User: The target is inorganic diphosphatase, the enzyme that splits pyrophosphate, or possibly one domain of it.

Target sequence: MATHATHITQGQQFFTNLDQIYADSSLVVDRAKDTKHPRIPQAVYPVDYGYLEGTTGGDGQPVDVFRGSAKNAGVVGVFLTADREKHDVEVKVLLDCTDEEIDQVRHLLKEVLKIGGLLVRRDHSLL

Starting minibinder, 65 residues: MEEVTASDAVDELQDFLQYLQDIYDEKKRKGGDDDDDDDDDDDWEDKFRRGLAQVQAIKDAFADS

Modelled complex:
């Protein structure tokens, strides 16, 4: 019977690759924390939002990022979004976010912008 | 408090992939006029499929198959 080591490391390689991408790039902030969404003025960005310059995601575009205030926390998860109006599927990386900031991003996306999604937390000890 | 195990993450990603497939199927049924996306200026189908492929790749990374 094969070992279960790969089960423990599920997703570890994905997030480790994101660590390297972040280490090799520069964040460009498109929307600073506390600024309003360009089309929905009641939508306020709870953290910085932008992209990693010089990166290429799976779609050929730079990797989108929400960056919080938890210095050196690194990549803590990803938000997978499905926009039913635009028929658009995106991956948004959560960098340096506290649990509260992650909840604030989830609220912005799901409750204010009405974008469906799935939050995938990096497998850290959360207990 | 939210807690995700490796097996729960794979199941949730599979459910999300099904949700994406349902969105795609709904668009094809309601928006399609039989002159589908092949010749349209809007590349929604190609972009959607690339996004779906990204989610599939993420699920594969979690499953490490």
């Amino acid at each position: 019977m094969a070992t279960h080591a790969t089960h423990i490391t599920q997703g570890q390689q994905f997030f480790t690759n994101l660590d390297q991408i972040y280490a090799d790039s520069s964040l460009v902030v498109d929307r600073a924390k506390d600024t309003k969404h360009p089309r929905i003025p009641q939508a306020v960005y709870p953290v910085d939002y932008g992209y990693l310059e010089g990166t290429t995601g799976g779609d050929g575009q730079p990797v989108d990022v929400f960056r919080g205030s938890a210095k050196n926390a690194g990549v803590v998860g990803v938000f997978l979004t499905a926009d039913r109006e635009k028929h658009d599927v995106e991956v948004k990386v959560l960098l340096d976010c506290t649990d509260e900031e992650i909840d604030q991003v989830r609220h912005l996306l799901k409750e204010v912008l009405k974008i469906g999604g799935l939050l995938v937390r990096r497998d850290h000890s959360l207990l | 408090m939210e807690e995700v195990t490796a097996s729960d993450a794979v199941d949730e990603l599979q459910d999300f992939l099904q949700y994406l497939q349902d969105i795609y199927d709904e668009k094809k049924r309601k928006g399609g006029d039989d002159d589908d996306d092949d010749d349209d200026d809007d590349d929604w189908e190609d972009k959607f499929r690339r996004g779906l492929a990204q989610v599939q790749a993420i699920k594969d990374a979690f499953a490490d198959s």

What is the site like?

Model: The binder's two helices lie across target strands bearing L80, V89, V91, L118 and V120, flanked by helical F14 and F15 and a loop containing R84. All structures and binding effects here are computed estimates that only experiments could confirm. Each round is compared with the working design, the best so far.

User: What does L52M+D64N do to the starting binder?

Model: No change is predicted, so neither mutation stays. Leucine and methionine at 52 both merely graze target V89, and N64 loses aspartate's faint contact with target Q10.

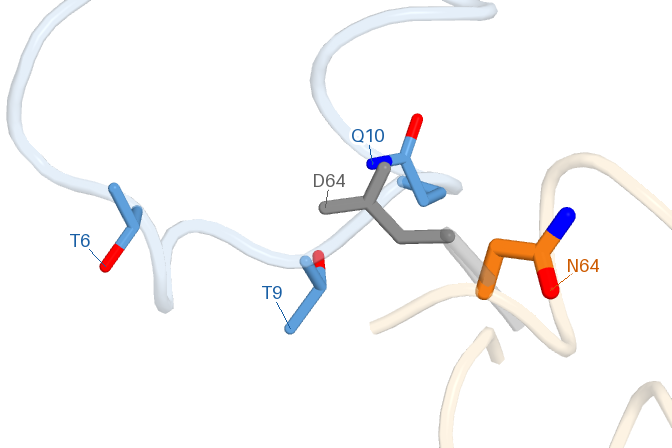
D64N near target T6, T9 and Q10, with the old side chain gray, the new one orange and target residues blue. Throughout, dashed lines are the polar contacts of just the one model drawn; the text follows the consensus of the predictions, so the two can differ.

User: And L20F?

Model: A large predicted loss. L20, in the first helix, rests against target V89, and with phenylalanine the binder cannot be placed reliably. The ring is probably too bulky.

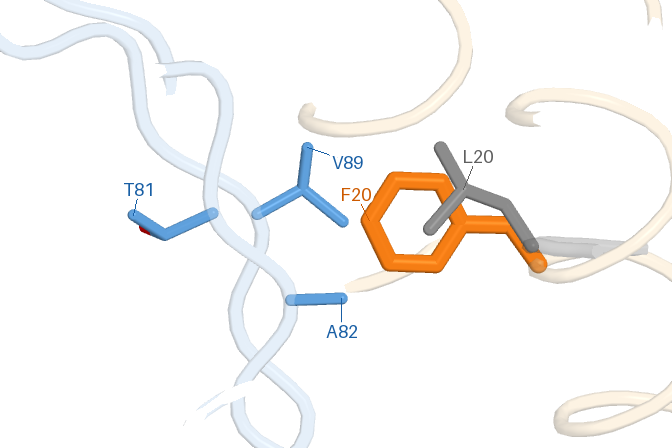
L20F beside target T81, A82 and V89.

User: What about Q54P?

Model: This brings a large predicted loss. Q54 lies against target G58 and V91, while the mutant has no dependable binding position. Proline lacks a backbone amide hydrogen and likely disrupts the second helix.

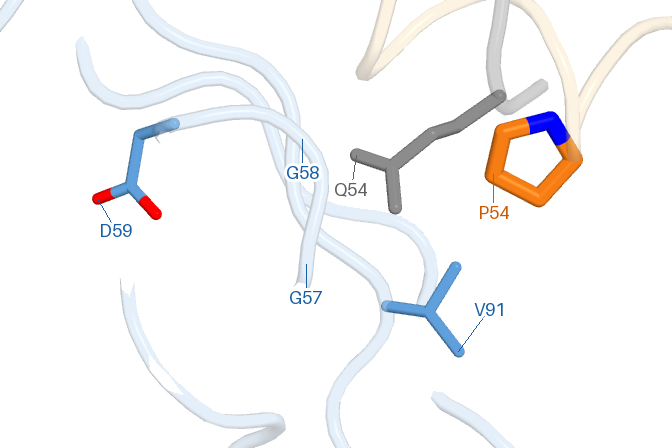
Q54P with target G58, D59 and V91.

User: How does F48I+F62Y fare?

Model: The predicted loss is large. In the second helix, F48 covers target H87 and V89, and F62 meets G11, F15 and V120. The mutant's placement is too uncertain to show which mutation is responsible.

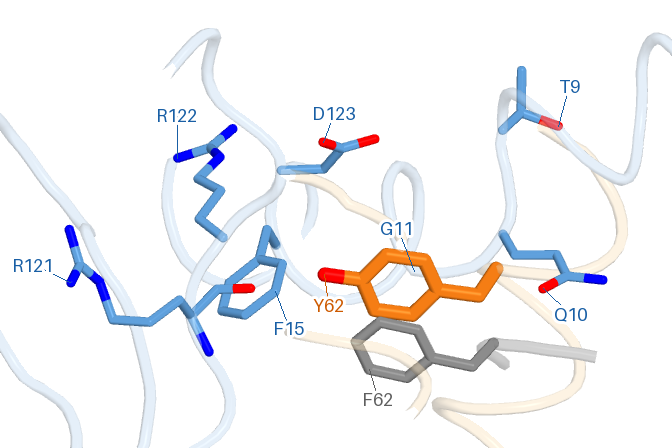
F62Y laid onto the earlier pose, near target G11, F15 and R121.

User: What happens with K27E?

Model: Predicted binding holds level. K27, in the first helix, leans on target H87. Glutamate keeps that contact, hydrogen-bonds to it and forms a salt bridge with target R84, yet brings no net benefit and is dropped.

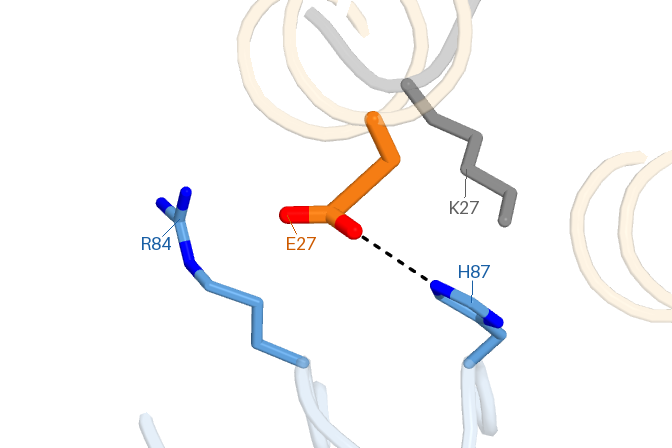
K27E with target R84 and H87.

User: And V4D+Y19I?

Model: A predicted loss. Neither residue at strand position 4 engages the target consistently. Y19 in the first helix contacts target A82, whereas isoleucine only skims R84. The binder shifts and its F16 leaves target G117, but the mutations' effects cannot be separated.

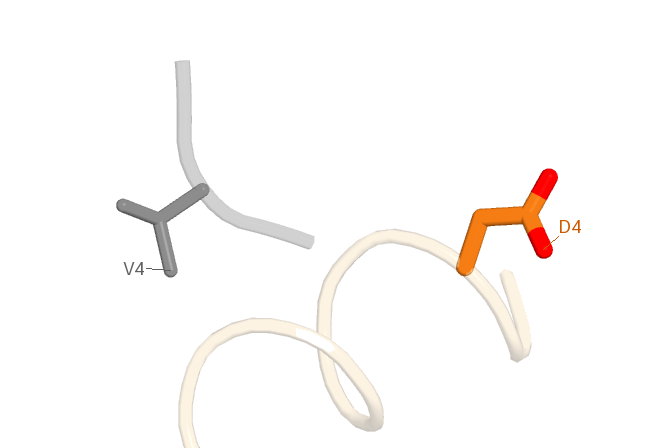
V4D, with the old binder laid onto the new pose and no target residue close enough to draw.

User: What comes of F62L+S65Q?

Model: A predicted gain, and both enter the working design. Leucine keeps target G11 but gives up F15 and V120, while terminal Q65 reaches G11, which serine did not. Binder V4 and A6 gain backbone hydrogen bonds to target R121, though these also appeared with K27E without benefit.

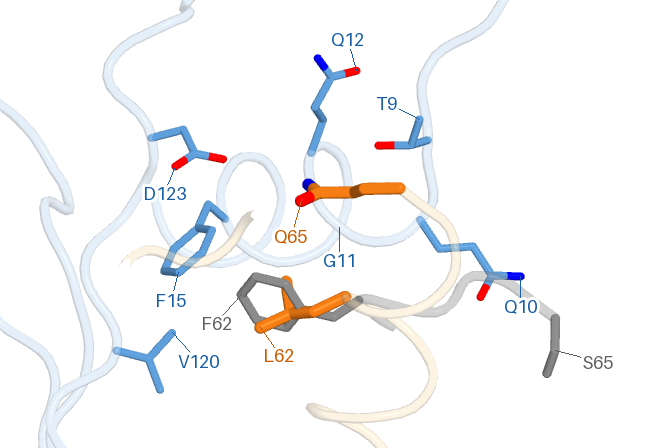
F62L+S65Q near target Q10, G11, F15 and V120.

User: How about E12P?

Model: It yields a predicted gain and is kept. Both residues touch target L118, whose hydrocarbon side chain may suit proline better than charged glutamate. Proline is also more easily accommodated this early in a helix. Elsewhere, binder E2 reaches L118 and R50 hydrogen-bonds to the backbone of target D59.

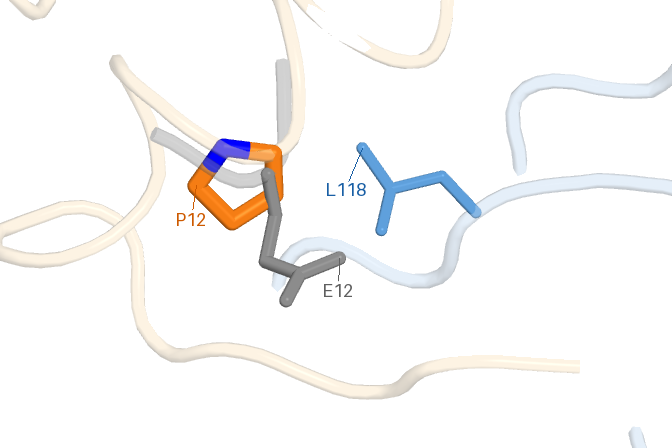
E12P against target L118.

User: And K47R+D64N?

Model: The pair gives a predicted gain and is carried forward. In the second helix, K47 had no lasting partner, but arginine forms a salt bridge with target D88. Position 64 touches target Q10 either way. Binder Q54 adds a hydrogen bond to the D59 backbone, and L62 meets target F14. The bridge is a plausible cause, though neither mutation is tested alone.

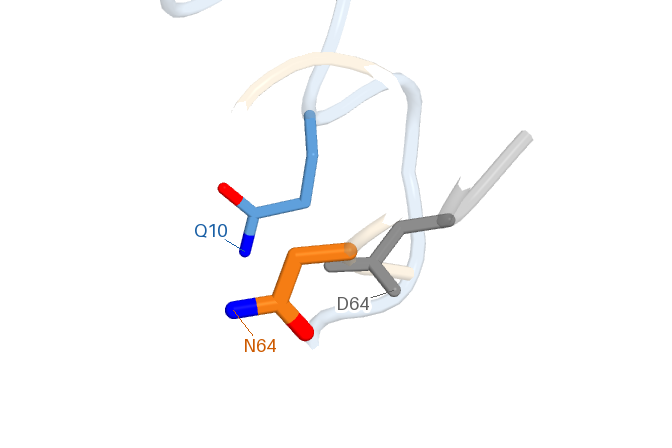
D64N beside target Q10.

User: What does L62F do?

Model: The result is a predicted loss, so leucine stays. Leucine contacts target F14, while phenylalanine spreads across G11, F14, F15 and V120. The wider contact does not explain the loss, but this lone reversal suggests that F62L contributed to the earlier gain.

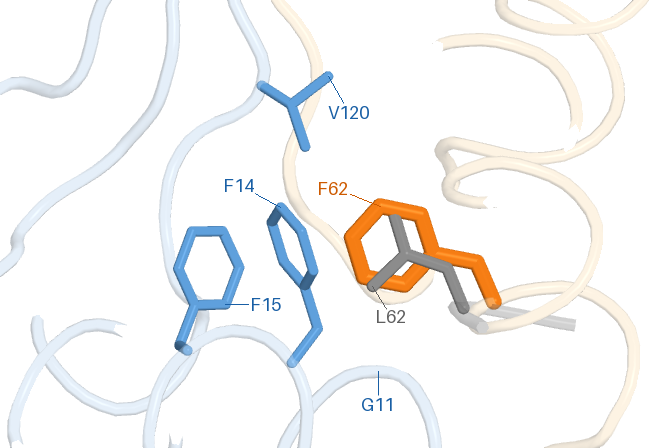
L62F among target G11, F14, F15 and V120.

User: What about Y19E?

Model: No predicted change, and it is set aside. Tyrosine now only brushes target A82 and R84. Glutamate forms a salt bridge with R84, perhaps adding little because binder E26 already pairs with that arginine.

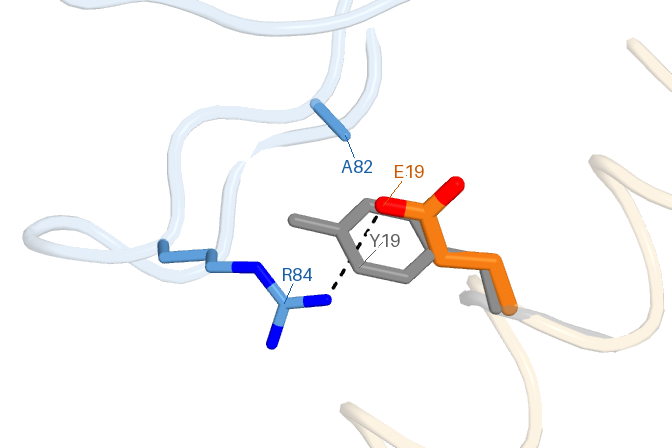
Y19E near target A82 and R84.

User: And Y19E+Q54A?

Model: The prediction is unchanged, and neither is kept. Here E19 finds no regular partner, and binder E26 loses its bridge to R84. Alanine retains target G58 but gives up glutamine's V91 contact and D59 hydrogen bond, so these look dispensable.

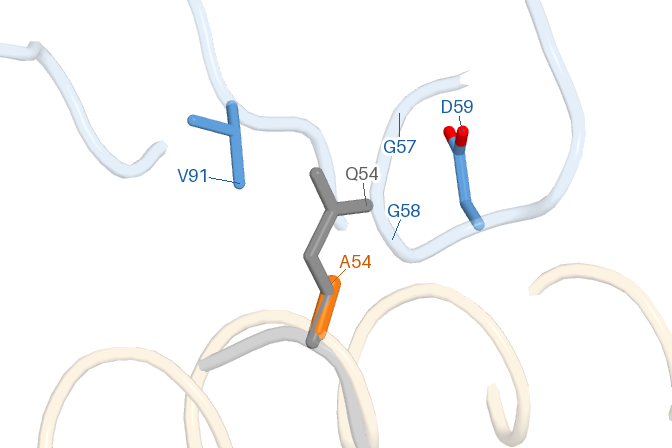
Q54A with target G58, D59 and V91.

User: How does E26R+L62A turn out?

Model: As a large predicted loss. In the first helix, a salt bridge with target R84 becomes a meeting of like charges. Alanine at 62 loses target F14 and scarcely reaches G11. Repulsion, lost hydrophobic contact or both could be responsible.

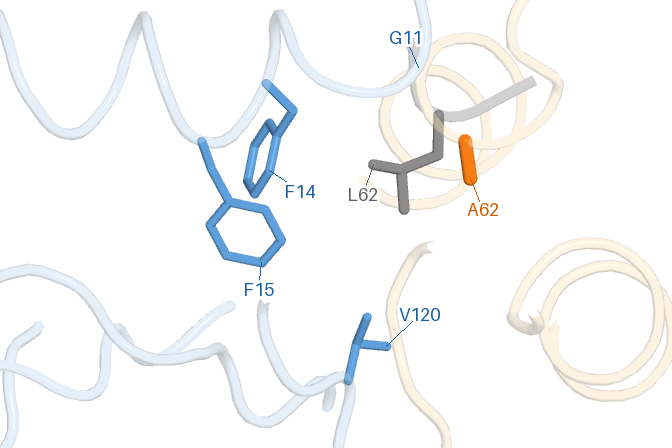
L62A near target G11, F14, F15 and V120.

User: What about D41P+Q54A?

Model: Predicted binding stays level, so the working design stands. Loop position 41 has no persistent target contact either way, and A54 again keeps only G58. Tolerance of alanine suggests that the trouble with Q54P was proline itself.

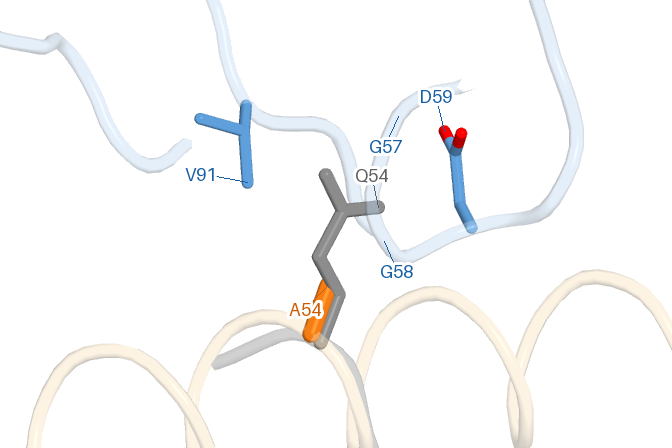
Q54A beside target G57, G58, D59 and V91.

User: And L13I?

Model: Neither a predicted gain nor a loss, and leucine remains. Isoleucine in the first helix keeps target L118 and adds L80, but binder F16 loses L118, and the hydrogen bonds to target D59 disappear. These changes may offset each other.

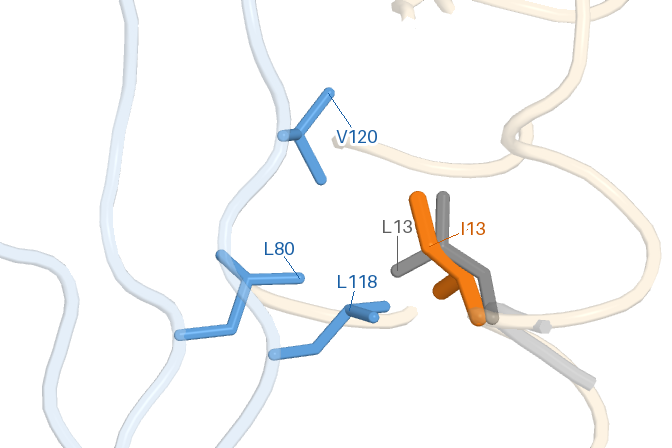
L13I among target L80, L118 and V120.

User: What does D35G+D41P do?

Model: It makes no predicted difference and is not adopted. Both positions lie in the acidic loop between the helices, without sustained target contact before or after.

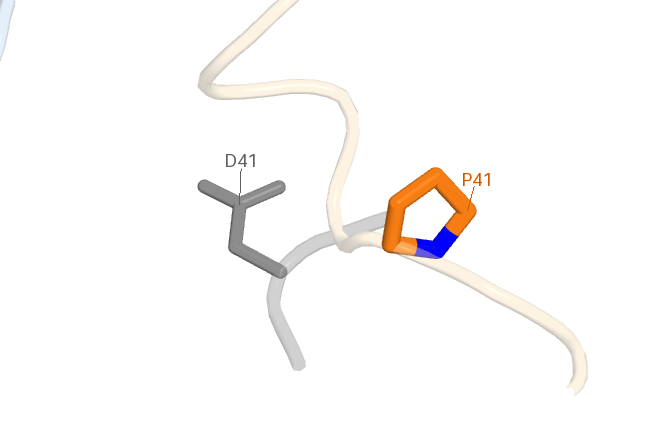
D41P, with the old binder laid onto the new pose and no target residue near enough to draw.

User: How about F48S+N64H?

Model: A large predicted loss follows. Small, polar serine abandons target V89 and hardly reaches H87, while histidine keeps asparagine's contact with Q10. Losing the ring is the likelier cause, consistent with F48I+F62Y, though neither round isolates it.

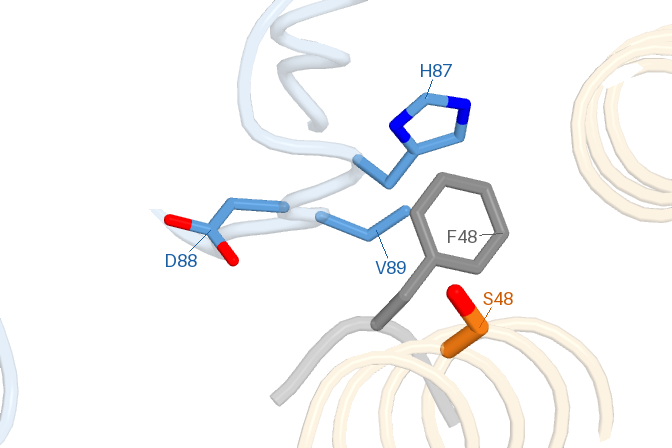
F48S with target H87, D88 and V89.

User: And E2L?

Model: The prediction holds steady, so E2 stays. Both residues touch target L118 and hydrogen-bond through their backbone to L119, suggesting that side-chain identity matters little here.

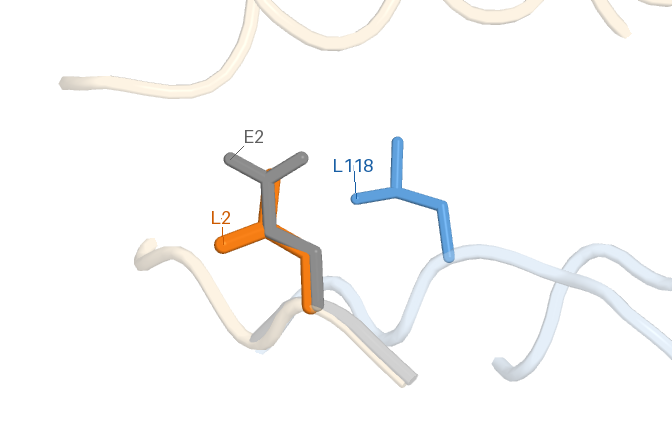
E2L beside target L118.

User: What happens with A6L+Q65E?

Model: There is a large predicted loss. Loop residue L6 keeps alanine's backbone bond to target R121, adds a hydrogen bond to D123 and contacts G11, F15 and V120. E65 trades a faint touch on target Q10 for T9 and a hydrogen bond to G11's backbone. However, binder A9 leaves V120, and R50 and Q54 lose their bonds to D59. Leucine may crowd the interface, but the cause is unresolved.

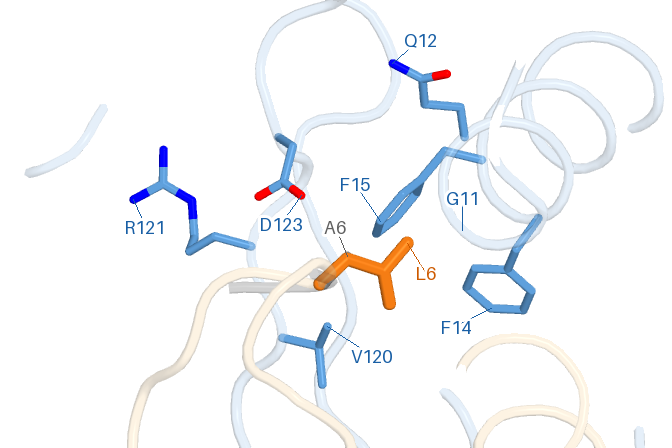
A6L among target G11, F15, V120, R121 and D123.

User: Which design is best overall?

Model: The one carrying E12P+K47R+F62L+D64N+S65Q, with a large predicted gain over the start and a confidently modelled interface.

Final sequence: MEEVTASDAVDPLQDFLQYLQDIYDEKKRKGGDDDDDDDDDDDWEDRFRRGLAQVQAIKDALANQ

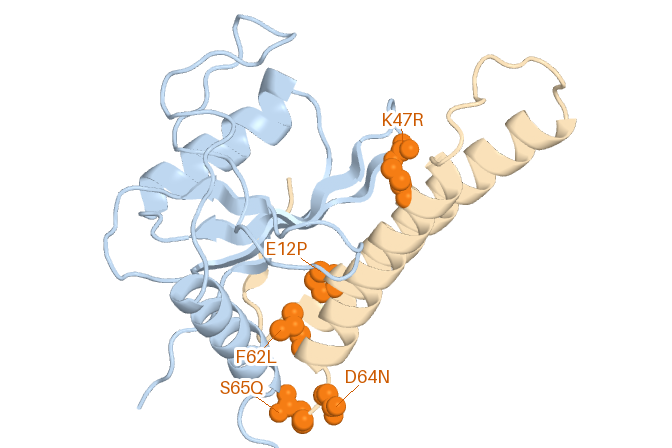
The final complex, with the target pale blue, the binder pale orange and side chains that differ from the start as orange spheres.

User: What does this target want from a binder?

Model: The predictions favor hydrophobic side chains of the right size: leucine over phenylalanine at binder 20 against target V89 and at 62 against F14, and probably an aromatic ring at 48 over H87 and V89. Proline at 12 and leucine or isoleucine at 13 suit target L118. F16 spans L80, A82, G117 and L118, though it is never varied.

Around this core, the binder's N-terminal backbone pairs with target L119 and R121, and R47 and E26 offer complementary charges to D88 and R84. Changes tried at 2, 19, 27, 35 and 41 can be tolerated, as can alanine at 54.

The predictions argue against proline at 54 and, less certainly because the mutations come in pairs, against shrinking 48, alanine at 62, a positive charge at 26 and extra bulk at 6. Additional contacts alone do not reliably bring a predicted gain.